# Nanobody Mutations at the Surface of ComK

The target is ComK protein from *Anaerobranca*, and the binder is a nanobody.

Target sequence: MKKNDLGKIIREIAAIIPIYLPGRGIASQIHLKKGEVLLDKRDSKKIVADLAALLAVDLGGLKKFVRLKLNIRNTVPLPLNPELLFVPIRVRKPVVPRDCATGYFNYFCIEDVLEKDKFAQIILVDGKKIDTIQRERTIRNTILFANLAYREWQFNYVNPFVKGVGKELYKSAKLEMIKNIMEDDFRY

Starting nanobody, numbered sequentially along the chain: QVQLQESGGGLVQAGGSLRLSCAASGSTFRRGSFGWYRQAPGKEREFVATIFWLGDADYADSVKGRFTISRDNAKNTVYLQMNSLKPEDTAVYYCAVYGSGGWSGPFEFDYWGQGTQVTVSS

Structure prediction before any mutation:
């Protein structure tokens, strides 16, 4: 059965972009690292949920963890595994009620963010440019929060299992996290 | 750049069958993601069928049970098998490919064919 073949491409996913198929409704483009683009019947949120299930990730629990650690209330970055960290960016206005307008970009596949008119484009590692409806500063802040979420996630899965020596690594990682929050490498 | 060429259109009596083909060229695509749309004179283009990368398909209500979309990834070709044709199926049929080309917005298909005429007589 070909039900949920996402496992075959999971290491190749660069972005999941919600689209509207005229006359049919909502679907998604799955952008792969090497340039192939797949049309998937599911909306982008459903694909992310199915990926989390394939990775045995409790998505609800992960969202609560990220919200608590970063003290944020909105759509949150999603570290699903060491190679897959979704950065949620709005890419279009909803066409119908409950339309998912959020694109999910793999943090590790974001090459750059460039201004375009009043919004910004995300540049993927294969050179593709994906239009968004968010300003460059907003996107860069979301990328920063994704990095912080990833570091908190790694720390909680790695550091609690390293006795003794882990206390110094924990202190160093926490200080690095604070430094990264204060660092202005995407600003001005 | 992908080029799309539809074929298989023609004149057929009501109740008859036709099979449309859409061959893609110019770049390699895998697990092809295709749509069929149609436009009758004086009407807006309407959705007919879509095949997704996993091979599942959706159809417009007006064609469910009569039309079948399929693909041959080795030939980079998609097919629309049209059975039990009705005069209201008369239209130019367009093939469209999603997601292999340009940086179009979320409301536009990447590539379209030139269309093939299907005429169903009473």
């Amino acid at each position: 059965m070909k039900k949920n073949d996402l496992g075959k491409i999971i290491r190749e996913i660069a972005a999941i972009i919600p689209i509207y198929l005229p006359g049919r409704g909502i679907a998604s483009q799955i952008h792969l690292k090497k340039g192939e683009v797949l049309l998937d019947k599911r909306d982008s949120k459903k694909i992310v949920a199915d990926l989390a299930a394939l990775l045995a990730v409790d998505l609800g629990g992960l969202k609560k963890f990220v919200r608590l650690k970063l003290n944020i209330r909105n759509t949150v970055p999603l570290p699903l595994n060491p190679e897959l960290l979704f950065v949620p960016i709005r890419v279009r206005k909803p066409v119908v009620p409950r339309d998912c307008a959020t694109g999910y970009f793999n943090y590790f596949c974001i090459e750059d963010v460039l201004e375009k008119d009043k919004f910004a484009q995300i540049i993927l590692v294969d050179g593709k440019k994906i239009d968004t409806i968010q300003r460059e500063r907003t996107i860069r802040n979301t990328i920063l929060f994704a990095n912080l979420a990833y570091r908190e996630w790694q720390f909680n899965y790695v550091n609690p299992f390293v006795k003794g020596v882990g206390k110094e690594l924990y202190k160093s990682a926490k200080l690095e996290m604070i430094k990264n929050i204060m660092e202005d490498d995407f600003r001005y | 750049q992908v080029q799309l060429q539809e074929s298989g259109g023609g004149l057929v009596q009501a109740g008859g069958s036709l099979r449309l083909s859409c061959a893609a060229s110019g770049s390699t695509f895998r697990r092809g993601s295709f749509g069929w749309y149609r436009q009758a004179p004086g009407k807006e283009r309407e959705f007919v069928a879509t095949i997704f990368w996993l091979g599942d398909a959706d159809y417009a209500d007006s064609v469910k049970g009569r039309f079948t979309i399929s693909r041959d990834n080795a030939k980079n070709t998609v097919y629309l098998q049209m059975n039990s044709l009705k005069p209201e199926d008369t239209a130019v049929y367009y093939c469209a490919v999603y997601g292999s080309g340009g940086w179009s917005g979320p409301f536009e298909f990447d590539y379209w064919g030139q269309g093939t005429q299907v005429t169903v007589s009473s």

All structures and binding outcomes described here are computed; none has been measured.

## 1. S33->R and F52->L

This variant carries S33->R in CDR1 and F52->L in CDR2. Its predicted effect is strongly negative, so the starting design remains the current lead. There, the binder's S33 hydrogen-bonds through its side chain to the backbone of the target's L39 and packs against that residue, while F52 lies over the target's L21, L39, D40 and K41. The model finds no reliable placement for the variant, so its new contacts cannot be read. Arginine's bulk and charge may fit poorly where small serine sat, but the two mutations are not separated.

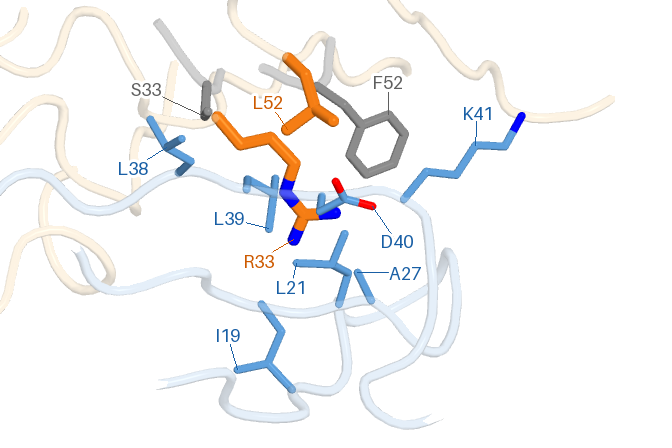
S33->R and F52->L laid onto the earlier design's pose, with old side chains gray, new ones orange, and the target's L21, L38, L39, D40 and K41 blue. Throughout, dashed lines are the polar contacts of just the one model drawn; some don't hold up in repeat predictions, and the text doesn't count them.

## 2. L54->F and Y98->K

Here L54->F in CDR2 is paired with Y98->K in CDR3. Predicted affinity decreases sharply, and the current lead stays as it was. In the lead, the binder's L54 packs on the target's D5, and Y98 covers the target's L21 and L39. The variant's binding pose is too uncertain to show what replaces them. A likely contributor is lysine, whose charge suits a leucine surface less well than tyrosine's aromatic ring does.

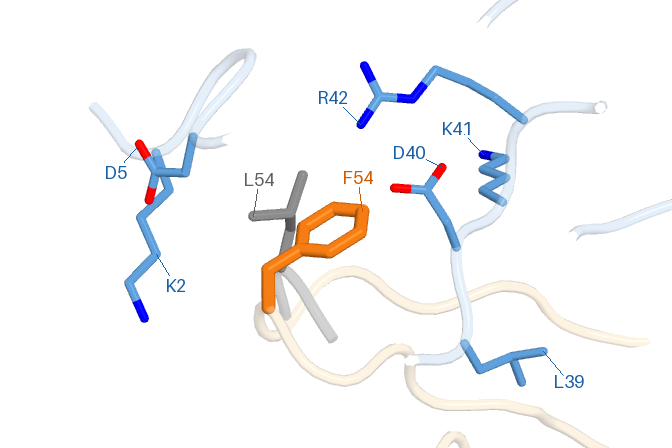
L54->F laid onto the earlier design's pose, near the target's K2, D5 and R42.

## 3. D58->R and G99->W

The next variant combines D58->R in CDR2 with G99->W in CDR3. The predicted effect is negative, though not among the most severe, and neither mutation is kept. Before the change, the binder's D58 forms salt bridges with the target's R24 and K41, and G99 lightly touches the target's Q29, V37 and K128. Afterward the binder sits elsewhere: R58 hydrogen-bonds to the target's N141 and packs on N180, while W99 has no lasting contact. Reversing the charge at position 58 probably sets it against R24 and K41, which are also positive.

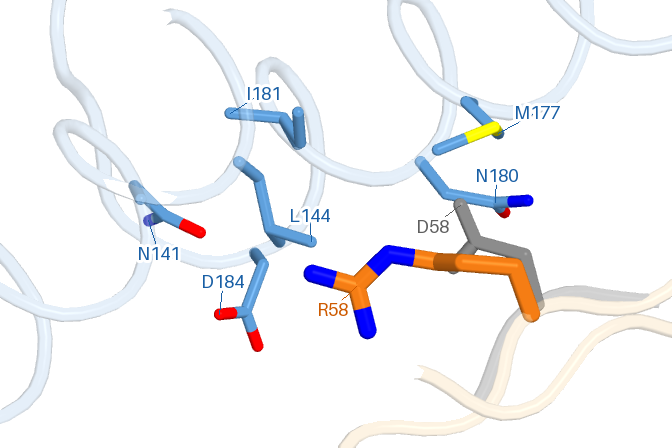
D58->R, with the old binder laid onto the new pose, near the target's N141 and N180.

## 4. F52->L and F107->L

Two phenylalanines become leucines: F52->L in CDR2 and F107->L in CDR3. Predicted affinity shows no clear change, and the current lead is retained. L52 keeps the contacts of F52 with the target's L21, L39, D40 and K41. At 107, packing moves from the target's Y20, R92 and V95 to its L21, P22 and L39. The pose shifts, and the binder's D56 gains a salt bridge with K41 as D58 loses one. Leucine is also hydrophobic, which may be why the pair is tolerated.

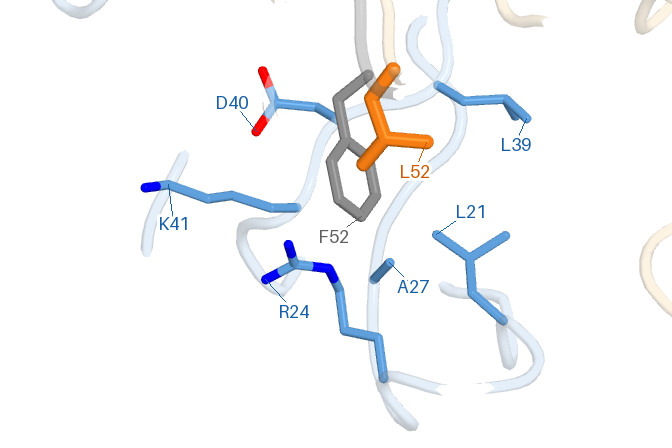
F52->L beside the target's L21, L39, D40 and K41.

## 5. F52->E and D56->T

This variant joins F52->E and D56->T, both in CDR2. The predicted effect is strongly negative; the current lead does not change. The lead's F52 packs on the target's L21, L39, D40 and K41, and its D56 makes slight contact with K41. No dependable pose emerges for the variant. Glutamate brings a negative charge to a site lined by leucines and by the target's negative D40, a plausible reason for the loss, although D56->T may also contribute.

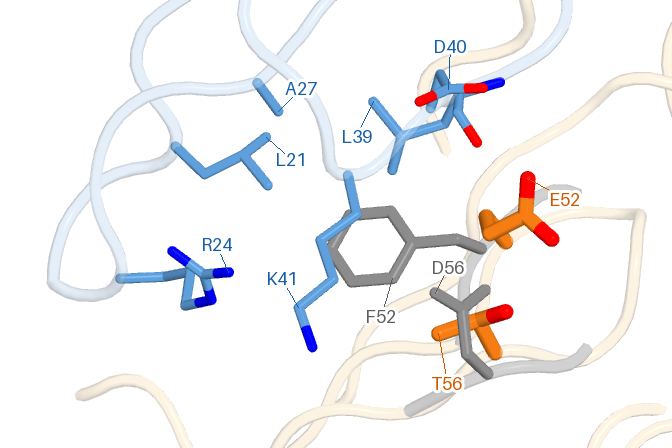
F52->E and D56->T laid onto the earlier design's pose, near the target's L21, L39, D40 and K41.

## 6. S33->Y and P106->G

S33->Y in CDR1 is tested with P106->G in CDR3. Predicted affinity falls by a large margin, leaving the current lead in place. The binder's S33 bonds through its side chain to the backbone of the target's L39. P106 packs on the target's I19 and R92 and shares a backbone-to-backbone hydrogen bond with Y20. What becomes of these contacts is unknown, since the model cannot place the variant with confidence. Tyrosine may be too large for serine's place, and glycine has no side chain with which to pack.

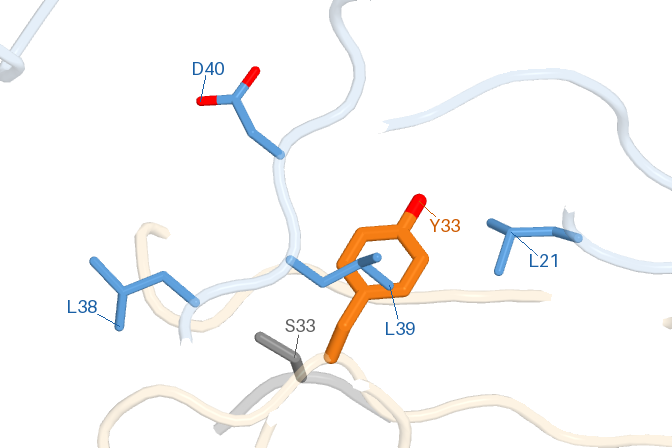
S33->Y laid onto the earlier design's pose, near the target's L38, L39 and D40.

## 7. W103->A and P106->T

Both mutations, W103->A and P106->T, fall in CDR3. The predicted effect is positive, and the variant becomes the current lead. W103 had packed on the target's I130; A103 instead makes a backbone-to-backbone hydrogen bond with D131. T106 gives up P106's contacts with the target's I19, Y20 and R92 and only grazes Q29. These local changes do not explain the gain. Elsewhere, the binder's R31 adds a salt bridge with the target's E12, T50 hydrogen-bonds to R24, and the backbone of A57 bonds to K41. The extra pairing of opposite charges at R31 may help offset the contacts lost.

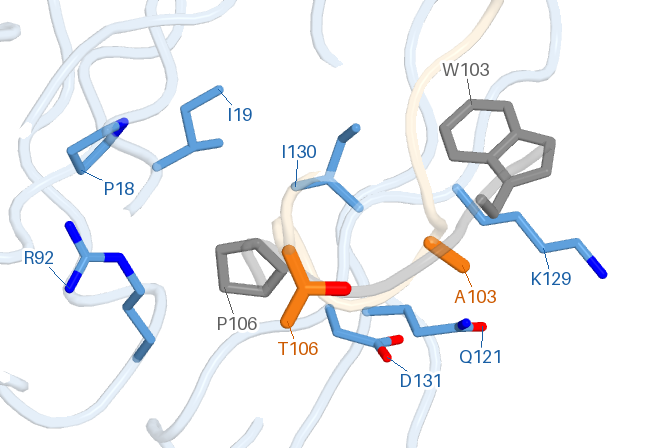
W103->A and P106->T near the target's I19, R92, I130 and D131.

## 8. F52->Q and F107->L

Starting from the new lead, this variant makes F52->Q in CDR2 and F107->L in CDR3. Predicted affinity decreases greatly, so both mutations are dropped. In the lead, the binder's F52 covers the target's L21, L39, D40 and K41, and F107 now packs on I19, L21 and L39. The variant yields no pose firm enough to interpret. Glutamine is uncharged but polar, and probably a poorer partner than phenylalanine for the target's leucines. The pairing still prevents a firm assignment of blame.

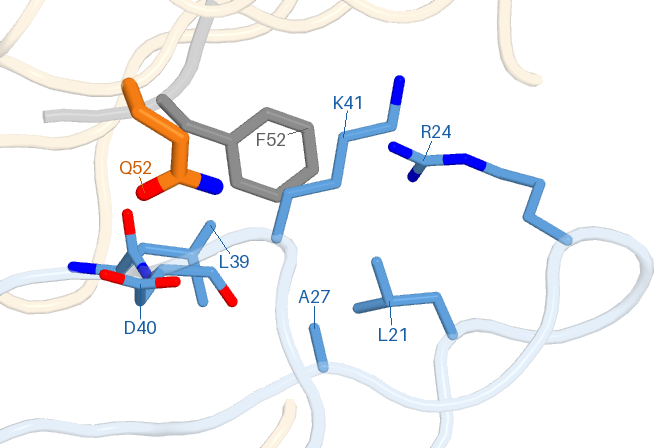
F52->Q laid onto the earlier design's pose, near the target's L21, L39, D40 and K41.

## 9. R31->V and F107->D

R31->V in CDR1 accompanies F107->D in CDR3. The predicted effect is positive, and this variant takes over as the current lead. R31's salt bridges with the target's E12 and E36 disappear, but the neighboring R30 of the binder now forms both, and the backbones of R30 and V31 each bond to E36. D107 trades hydrophobic packing on I19, L21 and L39 for a salt bridge with the target's R92, a side-chain hydrogen bond to the backbone of Y20, and packing on Y20. The pose shifts, with some contacts to R24 and K41 lost. Opposite charges at D107 and R92 offer a reasonable, though unisolated, explanation.

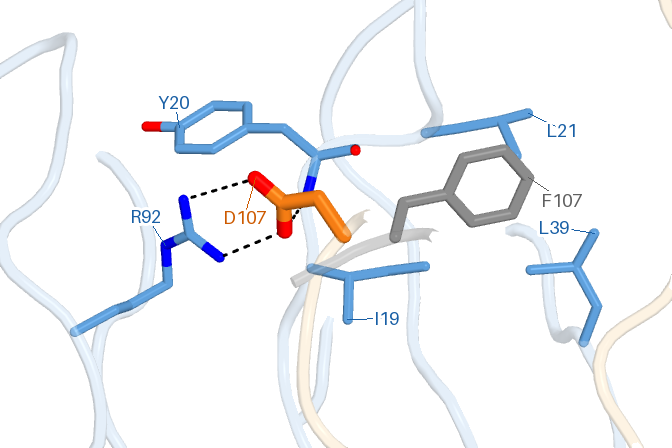
F107->D near the target's I19, Y20, L21, L39 and R92.

## 10. F29->L and Y98->F

The variant combines F29->L in CDR1 with Y98->F in CDR3. Predicted affinity decreases, and the current lead stands. The lead's F29 lightly touches the target's E36, whereas L29 makes no lasting contact. Y98 packs on the target's I19, Q29, V37 and L39; F98 packs only on L21. As the pose shifts, the binder's R30 loses its salt bridge with E12, and the backbone bonds from R30 and V31 to E36 vanish. Losing the opposite-charge pairing with E12 probably contributes.

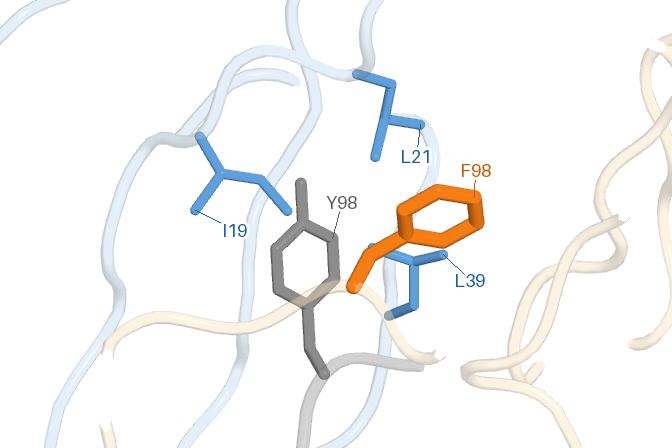
Y98->F, with the old binder laid onto the new pose, near the target's I19, L21 and L39.

## 11. Y98->F and G105->T

Two CDR3 mutations, Y98->F and G105->T, are made together. The predicted effect is strongly negative, and neither is carried forward. F98 keeps Y98's packing on the target's I19 and L39 but loses Q29 and V37. The backbone hydrogen bond from G105 to the target's Q29 is also gone, with no lasting contact from T105. In the shifted pose, the binder's R30 loses its salt bridges with E12 and E36 and its backbone bond to E36, while D58 gains a salt bridge with K41. That gain apparently does not compensate for the lost charge pairs.

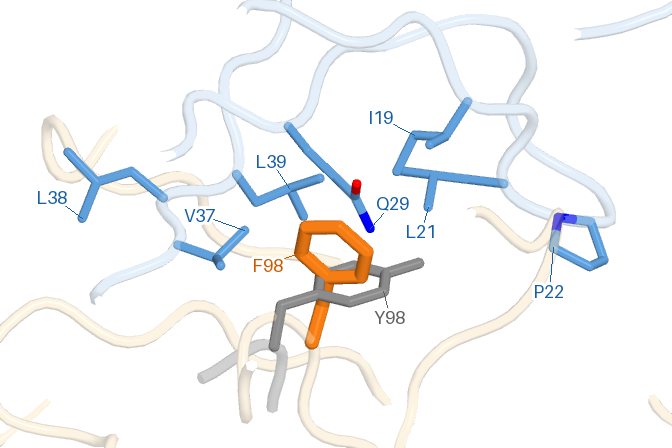
Y98->F near the target's I19, L21, Q29, V37 and L39.

## 12. V31->R and E108->R

This variant places arginine at two sites, through V31->R in CDR1 and E108->R in CDR3. Predicted affinity drops sharply; the current lead is unchanged. V31's backbone bond to the target's E36 gives way to a salt bridge from R31 to E36, plus packing on L38. E108 had no lasting contact, and R108 only brushes the target's Y20 and P22. Meanwhile the binder's R30 loses its salt bridge with E12 and its backbone bond to E36. With two adjacent positive residues near E36, R30 and R31 may compete for the same partner.

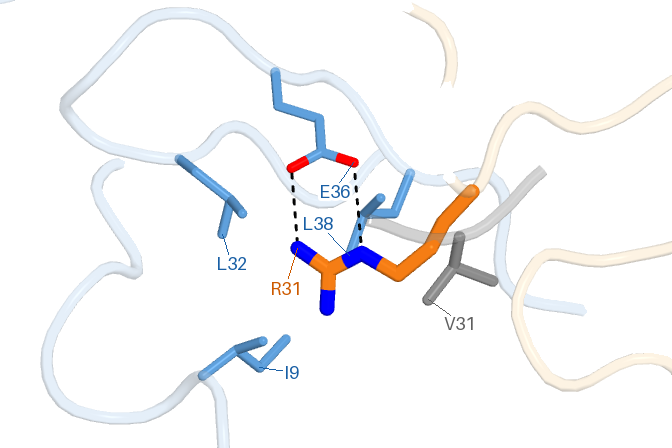
V31->R near the target's I9, L32, E36 and L38.

## 13. R30->H and D107->L

R30->H in CDR1 is paired with D107->L in CDR3. A large decrease in predicted affinity follows, and the current lead holds its place. R30's salt bridges with the target's E12 and E36 are replaced by packing of H30 on E36. L107 packs on the target's I19 but loses D107's salt bridge with R92 and its bond to the backbone of Y20. The binder's D56 gains a salt bridge with K41. Leucine cannot pair its charge with R92 because it has none, a likely part of the loss.

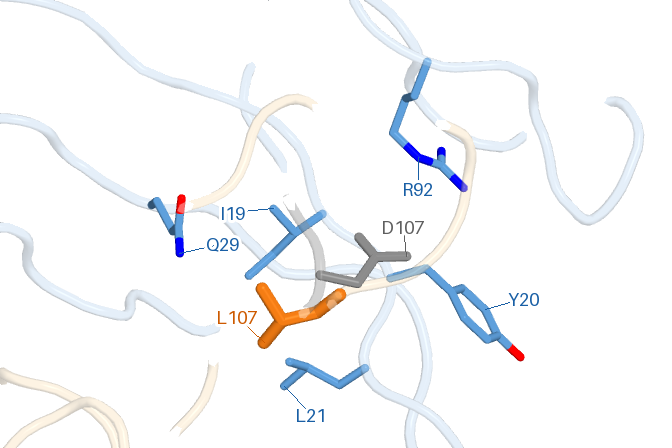
D107->L near the target's I19, Y20, L21 and R92.

## 14. F52->L and W53->N

Neighboring CDR2 residues change here, with F52->L beside W53->N. The predicted effect is strongly negative, so the current lead is kept. F52 packs on the target's L21, L39, D40 and K41. W53 reaches D5, L6, I9, I30, L38 and D40, bonds backbone to backbone with L39, and hydrogen-bonds to D40. The variant's pose cannot be trusted, so the fate of these contacts is unclear. Small, polar asparagine probably cannot replace tryptophan's broad hydrophobic cover, though F52->L may share responsibility.

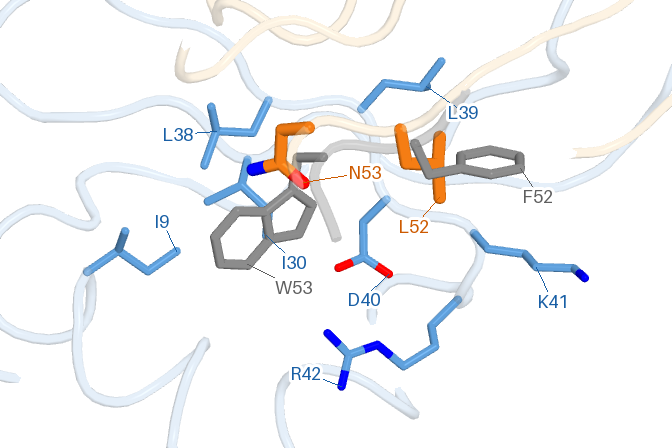
F52->L and W53->N laid onto the earlier design's pose, near the target's I9, I30, L38, L39 and D40.

## 15. G102->L and G105->T

Two CDR3 glycines gain side chains, through G102->L and G105->T. Predicted affinity is much reduced, and the current lead remains. G102 had no lasting contact; L102 brushes the target's K129. T105 grazes R92 and D131, but G105's backbone bond to Q29 is lost. The pose shifts, and the binder's R30 again loses its bonds to E12 and E36, despite a new salt bridge between D58 and K41. The added bulk at the glycines may be hard to accommodate.

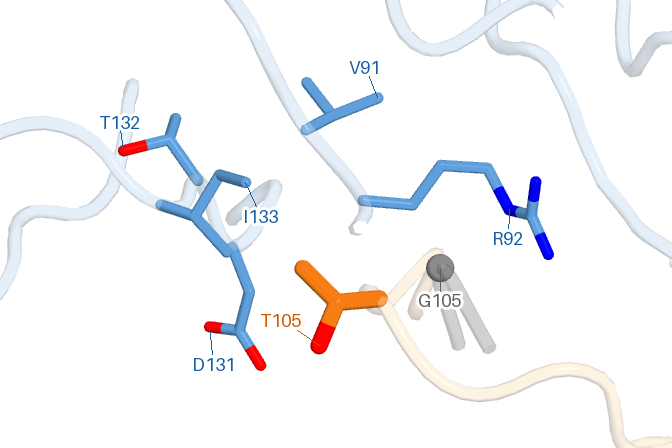
G105->T, with the old binder laid onto the new pose, near the target's R92 and D131.

## 16. L54->F and A57->L

Larger hydrophobic side chains enter CDR2 through L54->F and A57->L. The predicted effect is negative, and the current lead is not replaced. F54 keeps the packing on the target's D5 and adds K2 and R42. L57 loses A57's slight contact with K41. Nearby, the binder's T50 no longer packs on L21, nor D58 on R24. The broader contact at 54 does not explain the decline; the losses around it may outweigh that gain.

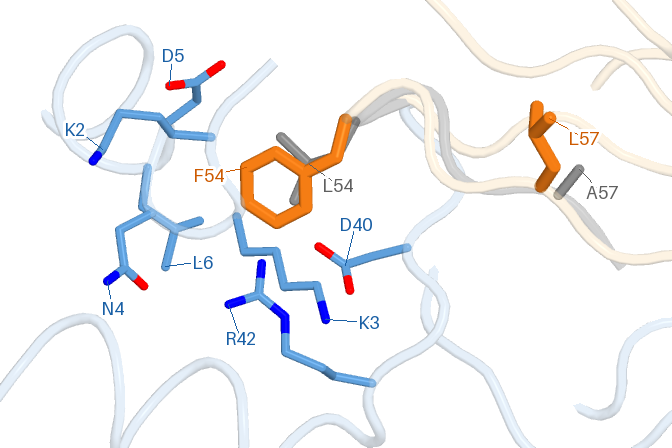
L54->F and A57->L near the target's K2, D5, D40 and R42.

## 17. F52->L and S104->T

F52->L in CDR2 is combined with S104->T in CDR3. Predicted affinity decreases strongly, and the current lead is untouched. L52 keeps all of F52's contacts and adds the target's R24, so position 52 itself does not account for the result. T104, like S104, makes only light contacts, moving away from Q29, H31 and K128 and toward D131. In CDR1, however, the binder's R30 loses its salt bridge with E12, and the backbone bonds from R30 and V31 to E36 disappear. The lost charge pair is a plausible contributor, not a complete explanation.

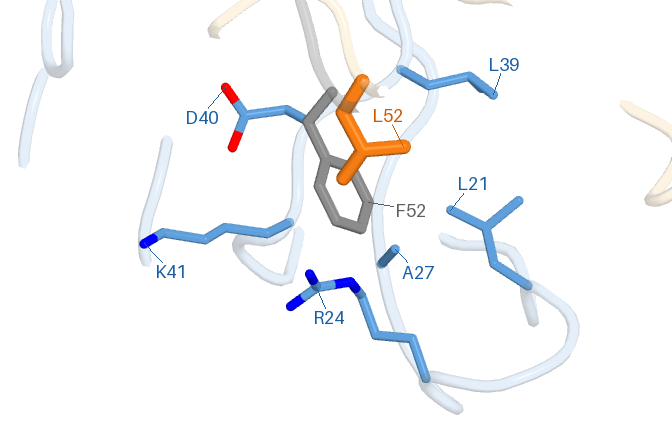
F52->L near the target's L21, R24, L39, D40 and K41.

## The final design

The overall best is the variant with R31->V and F107->D, built on W103->A and P106->T. Its predicted affinity is much higher than that of the starting design.

Final nanobody sequence: QVQLQESGGGLVQAGGSLRLSCAASGSTFRVGSFGWYRQAPGKEREFVATIFWLGDADYADSVKGRFTISRDNAKNTVYLQMNSLKPEDTAVYYCAVYGSGGASGTDEFDYWGQGTQVTVSS

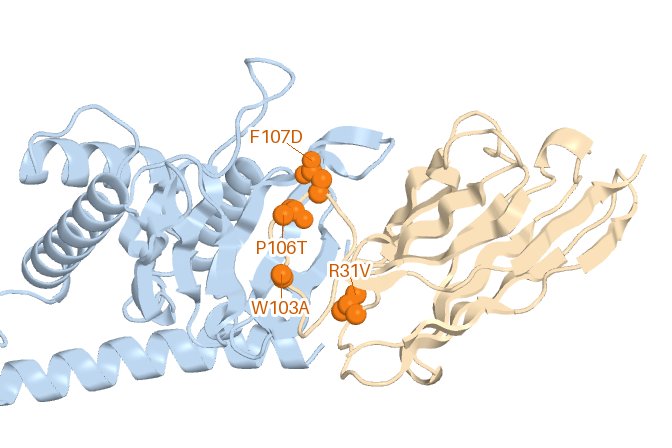
The whole final complex, with the target pale blue, the binder pale orange, and the side chains that differ from the start shown as orange spheres.

## What this target wants from a binder

The predictions favor a hydrophobic center flanked by matched charges. At the center, W53 spans the target's I9, I30 and L38, and F52 covers L21 and L39. Position 52 favors a hydrophobic side chain: the variants with glutamate or glutamine fare badly. Leucine is less certain, with no clear change in one pair but large losses in others. Y98 is best left as tyrosine, since lysine and phenylalanine appear only in declining pairs. At S33, a small polar residue that can bond to the backbone of L39 looks preferable to arginine or tyrosine.

Around this center, charge should complement the target. R30 suits the acidic E12 and E36, D58 suits R24, and D107 suits R92. Valine at 31 appears in an improving pair and arginine's return in a declining one, so a second arginine beside R30 seems unnecessary. G105 should probably stay glycine: both variants with threonine there lose its backbone bond to Q29 and fare much worse.

The predictions advise against reversing charge at D58, putting polar or charged groups over the leucines, and enlarging L54 merely to gain contacts. Because every variant changes two residues, these remain lessons about likely contributors, not proven effects of single mutations.